User: How does this starting minibinder sit on its target, a MerR family transcriptional regulator from Listeria grayi?

Target: MQLLLYVAKIEGQSHLKVLKMMNVKEISEMLQICTHTISYYDKEGLFPFIDRDEHGYRNFSEEDVYWVEFIRCMRSTHMPITELRKIAELFEEGRSTKEERRQIFENHRANLLQQKELIDIALRKLNEKFKILDNE

Starting design: SLKTLEFMIETFADNEDATPEERQALMELMARALERISPEDIAQLRRMVEEILAADPSKRESLRPLEEMLERMEEAARQ

Model: The structures and binding effects discussed here all come from computation, not experiment.

The binder's first helix lays Phe7 against the target's aromatic Tyr66, Trp67, Phe70 and Phe91. Nearby, binder Ser1 and Thr4 hydrogen-bond to target Asp64, while binder Glu10 pairs with target Arg95 and Arg101. The second helix runs past the target's acidic Glu11, Glu62 and Glu63, and the third reaches target Arg95. This design is our initial reference, the best so far, on which each trial builds.

User: What happens when binder Ser1 goes to Lys?

Model: Predicted binding is sharply reduced. At the binder's tip, serine hydrogen-bonds to target Asp64 and the backbone of Phe49, while its own backbone bonds to target Ser61, Glu63 and Asp64. Lysine loses this network and only grazes the surface. Despite the acidic neighbours, a small hydroxyl side chain seems to fit better than a long positive one.

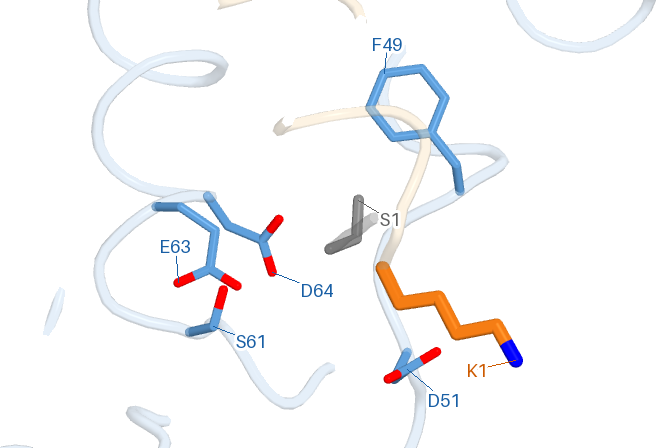
Ser1 to Lys, with the old side chain gray, the new one orange, and target Phe49, Ser61, Glu63 and Asp64 blue. The close-ups each come from a single predicted structure, whose polar contacts are dashed; the text counts only contacts that most of the models share.

User: And Phe7 to Ile, in the binder's first helix?

Model: This mutation reduces predicted binding. Isoleucine keeps target Trp67 and Phe91 and picks up Phe49, but no longer reaches Tyr66 or Phe70. Being hydrophobic is apparently not enough: the broad ring probably fills this aromatic site more completely than a short, branched chain.

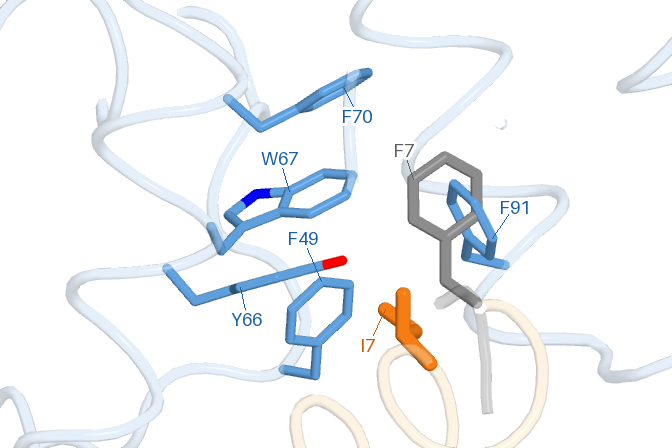
Phe7 to Ile beside target Phe49, Tyr66, Trp67, Phe70 and Phe91.

User: What about binder Glu10 to Arg?

Model: Predicted binding is greatly reduced, and the variant cannot be placed reliably on the target. Glutamate forms salt bridges with target Arg95 and Arg101 and lies against Lys98. Reversing its charge would put a positive group among positive neighbours, so repulsion is the likely cause.

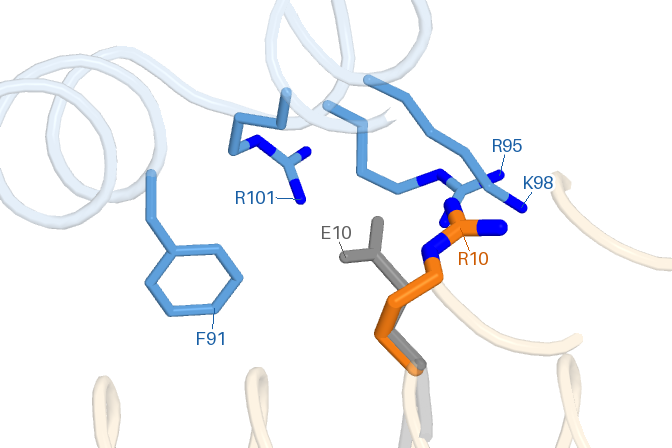
Glu10 to Arg, overlaid on the earlier design's pose, near target Arg95, Lys98 and Arg101.

User: How does Glu28 to Ile fare, in the binder's second helix?

Model: Predicted binding is improved. Glutamate sits close to the like-charged target Glu11, whereas isoleucine rests against target Val7. Binder Ala25 also meets Val7 now, and binder Arg32 meets target Ile10. The gain plausibly comes from trading repulsion for hydrophobic contact. This variant becomes the reference.

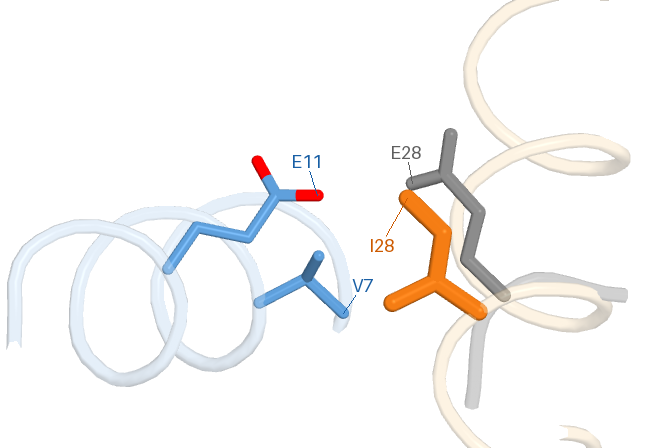
Glu28 to Ile next to target Val7 and Glu11.

User: Suppose binder Lys3 goes to Arg and Glu22 to Val.

Model: Together they leave predicted binding much reduced. Lysine, in the first helix, lies along target Phe49, Phe91 and Glu92 and hydrogen-bonds to the backbone of the latter two. Arginine keeps these neighbours but loses the bond to Phe91. Valine largely gives up Glu22's contact with target Leu4, and binder Asp14 loses its salt bridge to target Lys98. Either mutation could be responsible.

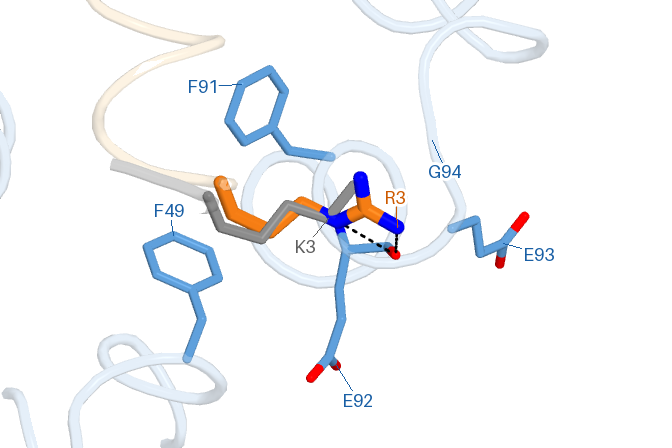
Lys3 to Arg among target Phe49, Phe91 and Glu92.

User: What does binder Lys3 to Phe do?

Model: It causes a large reduction in predicted binding. The ring touches target Phe49 and Glu92 but loses Phe91, and it has no donor for the backbone hydrogen bonds. Lysine probably suits this spot because it offers both a greasy stem and a polar tip.

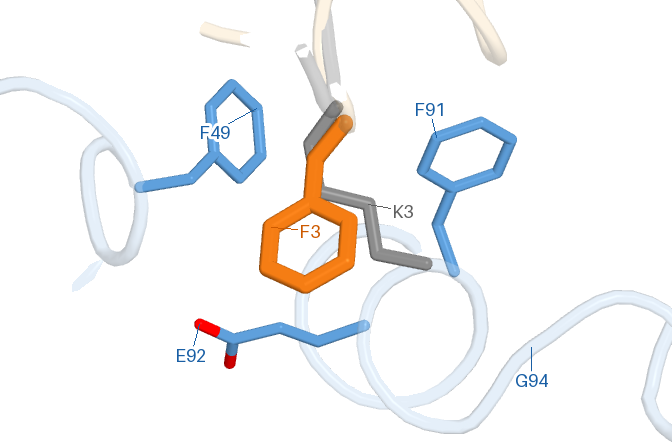
Lys3 to Phe against target Phe49, Phe91 and Glu92.

User: How about binder Phe7 to Tyr with Arg32 to Leu?

Model: Predicted binding is heavily reduced, and no dependable bound arrangement emerges. Tyrosine would add a hydroxyl to the aromatic site that holds Phe7, where there may be no room or partner for it. Leucine cannot make Arg32's salt bridge from the second helix to target Glu62. Both are plausible costs, and this trial cannot separate them.

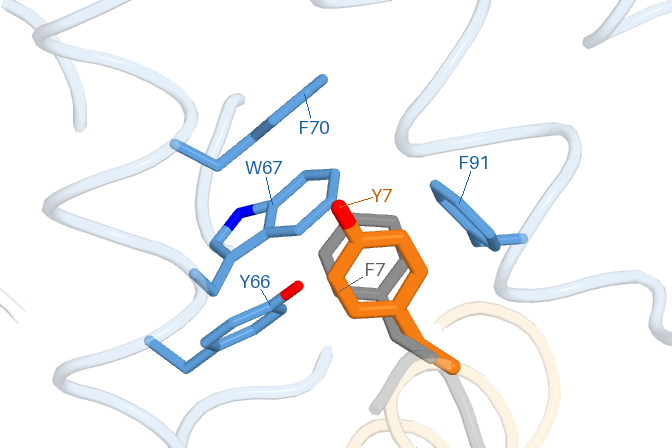
Phe7 to Tyr with target Tyr66, Trp67, Phe70 and Phe91.

User: And binder Glu10 to Arg, now with Ile28 present?

Model: Once more, predicted binding is greatly reduced, with no trustworthy placement. The salt bridges to target Arg95 and Arg101 cannot survive the reversal, and the hydrophobic contact at position 28 evidently does not compensate.

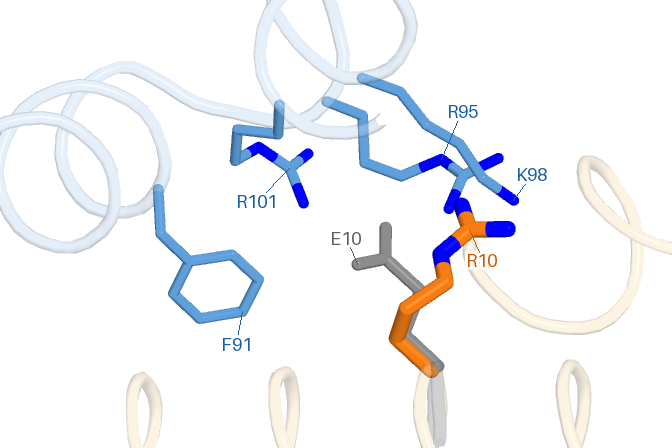
Glu10 to Arg, superimposed on the earlier design's pose, with target Arg95, Lys98 and Arg101.

User: What comes of binder Glu6 to Ser plus Glu35 to Leu?

Model: The pair reduces predicted binding substantially. Glu6, in the first helix, leans on target Phe91, which the shorter serine scarcely reaches. Binder Lys3 also loses its contact and hydrogen bond with Phe91. Position 35, in the second helix, only skims the target either way. That points toward position 6, though the serine is not tested alone.

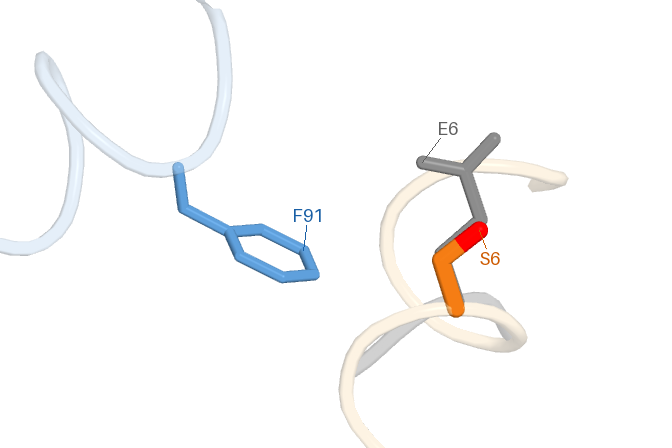
Glu6 to Ser beside target Phe91.

User: What if binder Lys3 becomes Pro?

Model: Predicted binding is reduced. Proline retains only target Phe49, giving up the contacts and hydrogen bonds with Phe91 and Glu92. Binder Leu29 also trades target Glu62 and Glu63 for Leu3 and Val7, suggesting a shift in seating. The contacts do not explain why proline costs less than phenylalanine.

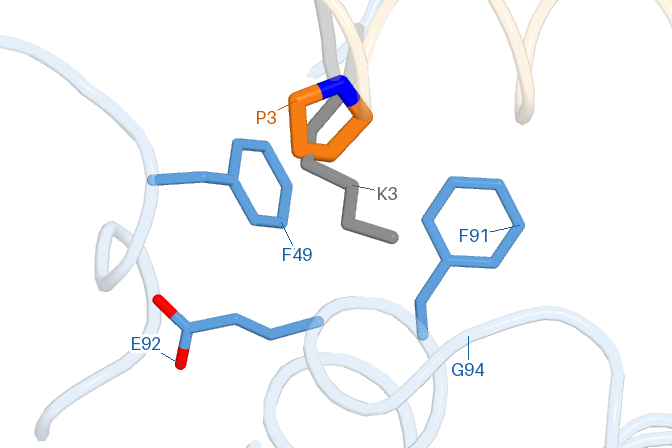
Lys3 to Pro near target Phe49, Phe91 and Glu92.

User: How does binder Ile28 to Leu compare?

Model: Predicted binding is essentially unchanged. Leucine keeps the contact with target Val7 and also touches Glu11. Both side chains are uncharged and similar in size, so the exact branching seems to matter little. The reference keeps Ile28.

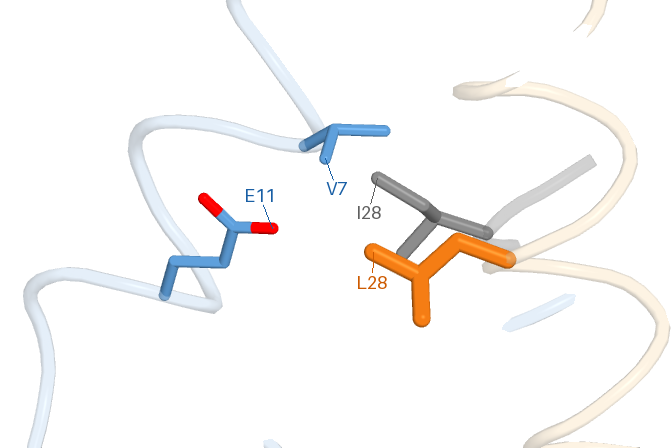
Ile28 to Leu alongside target Val7 and Glu11.

User: And its neighbour on the binder, Leu29 to Ile?

Model: This leaves predicted binding about the same. Like leucine, isoleucine lies against target Glu62 and Glu63, and it adds Tyr6 and Val7. A longer set of neighbours need not mean a better fit, and Leu29 stays.

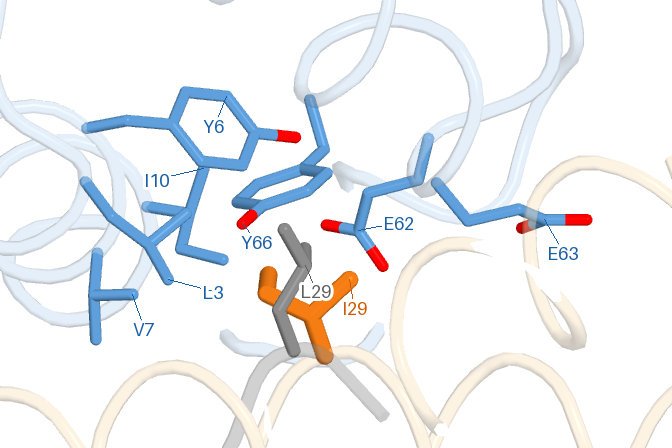
Leu29 to Ile among target Tyr6, Val7, Glu62 and Glu63.

User: What about Met48 to Tyr, in the binder's third helix?

Model: The mutation improves predicted binding. Both side chains rest against target Arg95. Elsewhere, binder Leu5 gains contact with target Glu63, and binder Glu10 loses touch with target Lys98. An aromatic face may suit arginine's flat, charged end better than flexible methionine does, although the contacts alone do not establish this. Tyr48 joins Ile28 in the reference.

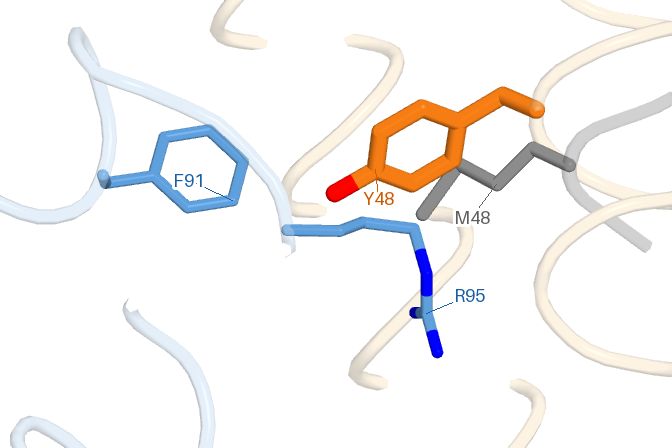
Met48 to Tyr by target Phe91 and Arg95.

User: Take binder Ile28 to Met together with Leu29 to Tyr.

Model: Predicted binding is strongly reduced. Methionine makes no lasting contact where isoleucine meets target Val7 and Glu11. Tyrosine hydrogen-bonds to the backbone of target Glu62 and touches Tyr66 in place of Glu63, while binder Arg32 no longer nestles against target Ile10 and Glu62. The ring may displace its neighbours, but the two mutations' effects are entangled.

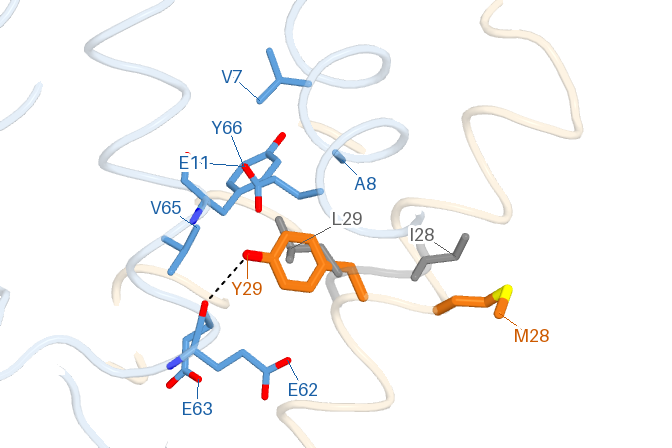
Leu29 to Tyr and Ile28 to Met, with target Val7, Glu11, Glu62, Glu63 and Tyr66.

User: What is the effect of binder Glu6 to Tyr?

Model: Here predicted binding is reduced. Tyrosine still contacts target Phe91, but binder Lys3 loses its hydrogen bond to that residue's backbone. A new salt bridge between binder Arg36 and target Glu62 does not offset the change. Glutamate may help hold Lys3 in position, since the same bond disappears in the serine variant.

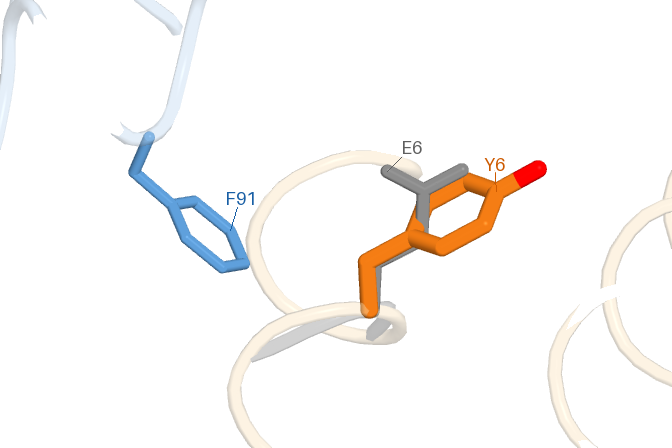
Glu6 to Tyr against target Phe91.

User: And binder Leu29 to Phe?

Model: A large reduction in predicted binding follows. The ring keeps target Glu62 and Glu63, yet the surrounding helix suffers: binder Leu26 loses target Tyr66, Ile28 loses target Val7, and Arg32 loses target Ile10. Some contacts form elsewhere, but a ring here seems too bulky for the helix to sit properly, which also fits the tyrosine variant.

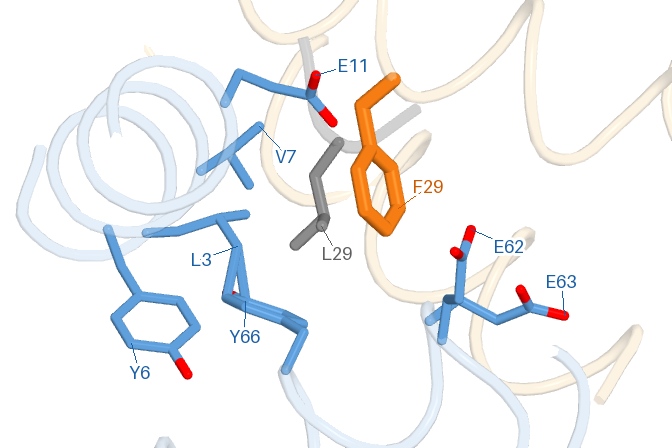
Leu29 to Phe amid target Val7, Glu62, Glu63 and Tyr66.

User: How do binder Glu6 to Ala and Glu22 to Asp do together?

Model: They reduce predicted binding considerably. Alanine still touches target Phe91, but the hydrogen bond from binder Lys3 to that backbone again disappears. In the second helix, the shorter aspartate hardly reaches target Leu4, which binder Ala25 now contacts. The pattern fits a supporting role for Glu6, though position 22 may contribute too.

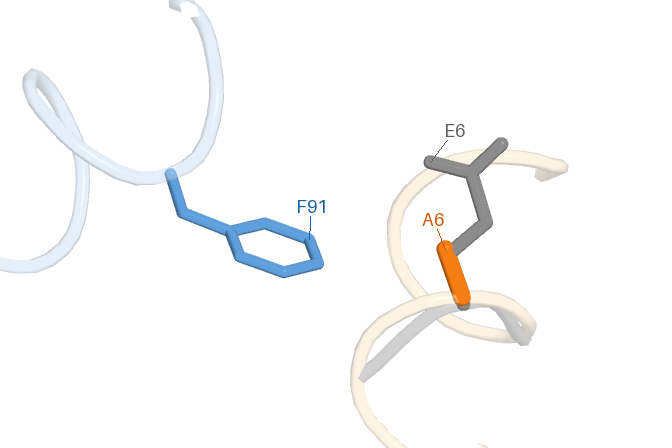
Glu6 to Ala next to target Phe91.

User: What about binder Leu26 to Ile with Ala55 to Glu?

Model: With this pair, predicted binding is improved. Isoleucine preserves the second helix's contact with target Tyr66. In the third helix, alanine just brushes target Arg95, whereas glutamate forms salt bridges with Arg95 and Lys98. Binder Asp14 gives up its own bridge to Lys98, and binder Glu6 loses contact with target Phe91. The added charge pairing is a plausible explanation, but neither mutation is tested alone. Both enter the reference.

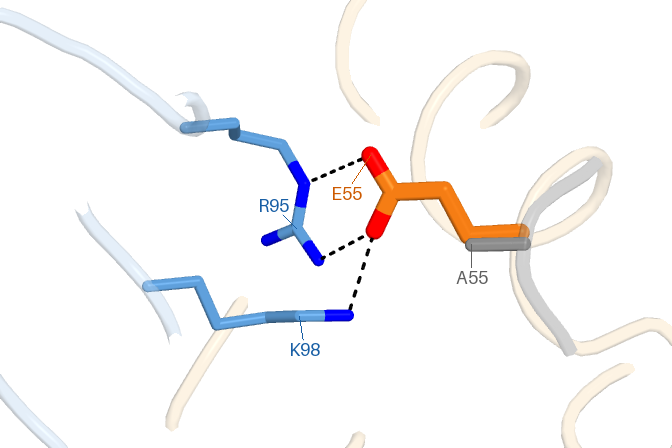
Ala55 to Glu facing target Arg95 and Lys98.

User: Which design is best overall, and what does this target want?

Model: The best carries Leu26 to Ile, Glu28 to Ile, Met48 to Tyr and Ala55 to Glu. Its predicted binding is greatly improved over the start, and its interface is modelled with confidence.

Final design: SLKTLEFMIETFADNEDATPEERQAIMILMARALERISPEDIAQLRRYVEEILAEDPSKRESLRPLEEMLERMEEAARQ

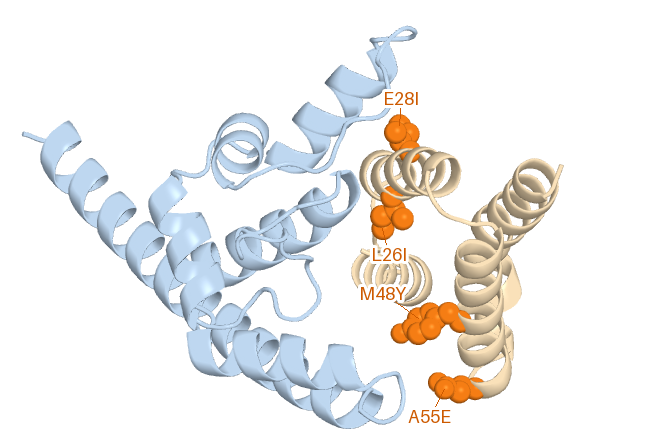
The final complex, with the target pale blue, the binder pale orange, and side chains that differ from the start as orange spheres.

The predictions favor keeping the anchors at the binder's N-terminal end: a small, hydrogen-bonding Ser1 by target Asp64, Lys3 reaching the backbone of target Phe91 and Glu92, and Phe7 in the aromatic site. Binder Glu6 is worth keeping too, possibly as support for Lys3.

Along the second helix, they favor medium-sized aliphatic side chains: isoleucine or leucine at 28 against target Val7, and either at 29 against target Glu62. Binder Ile26 covers target Tyr66, while binder Arg32 and Arg36 pair with target Glu62 and Glu63. The target's basic patch of Arg95, Lys98 and Arg101 appears to want acidic partners, supplied by binder Glu10 and Glu55, with an aromatic Tyr48 against Arg95.

They weigh against a positive charge at binder position 10, a negative one at 28, a ring at 29, a smaller aliphatic residue at 7, and replacements that break the hydrogen bonds of Ser1 or Lys3.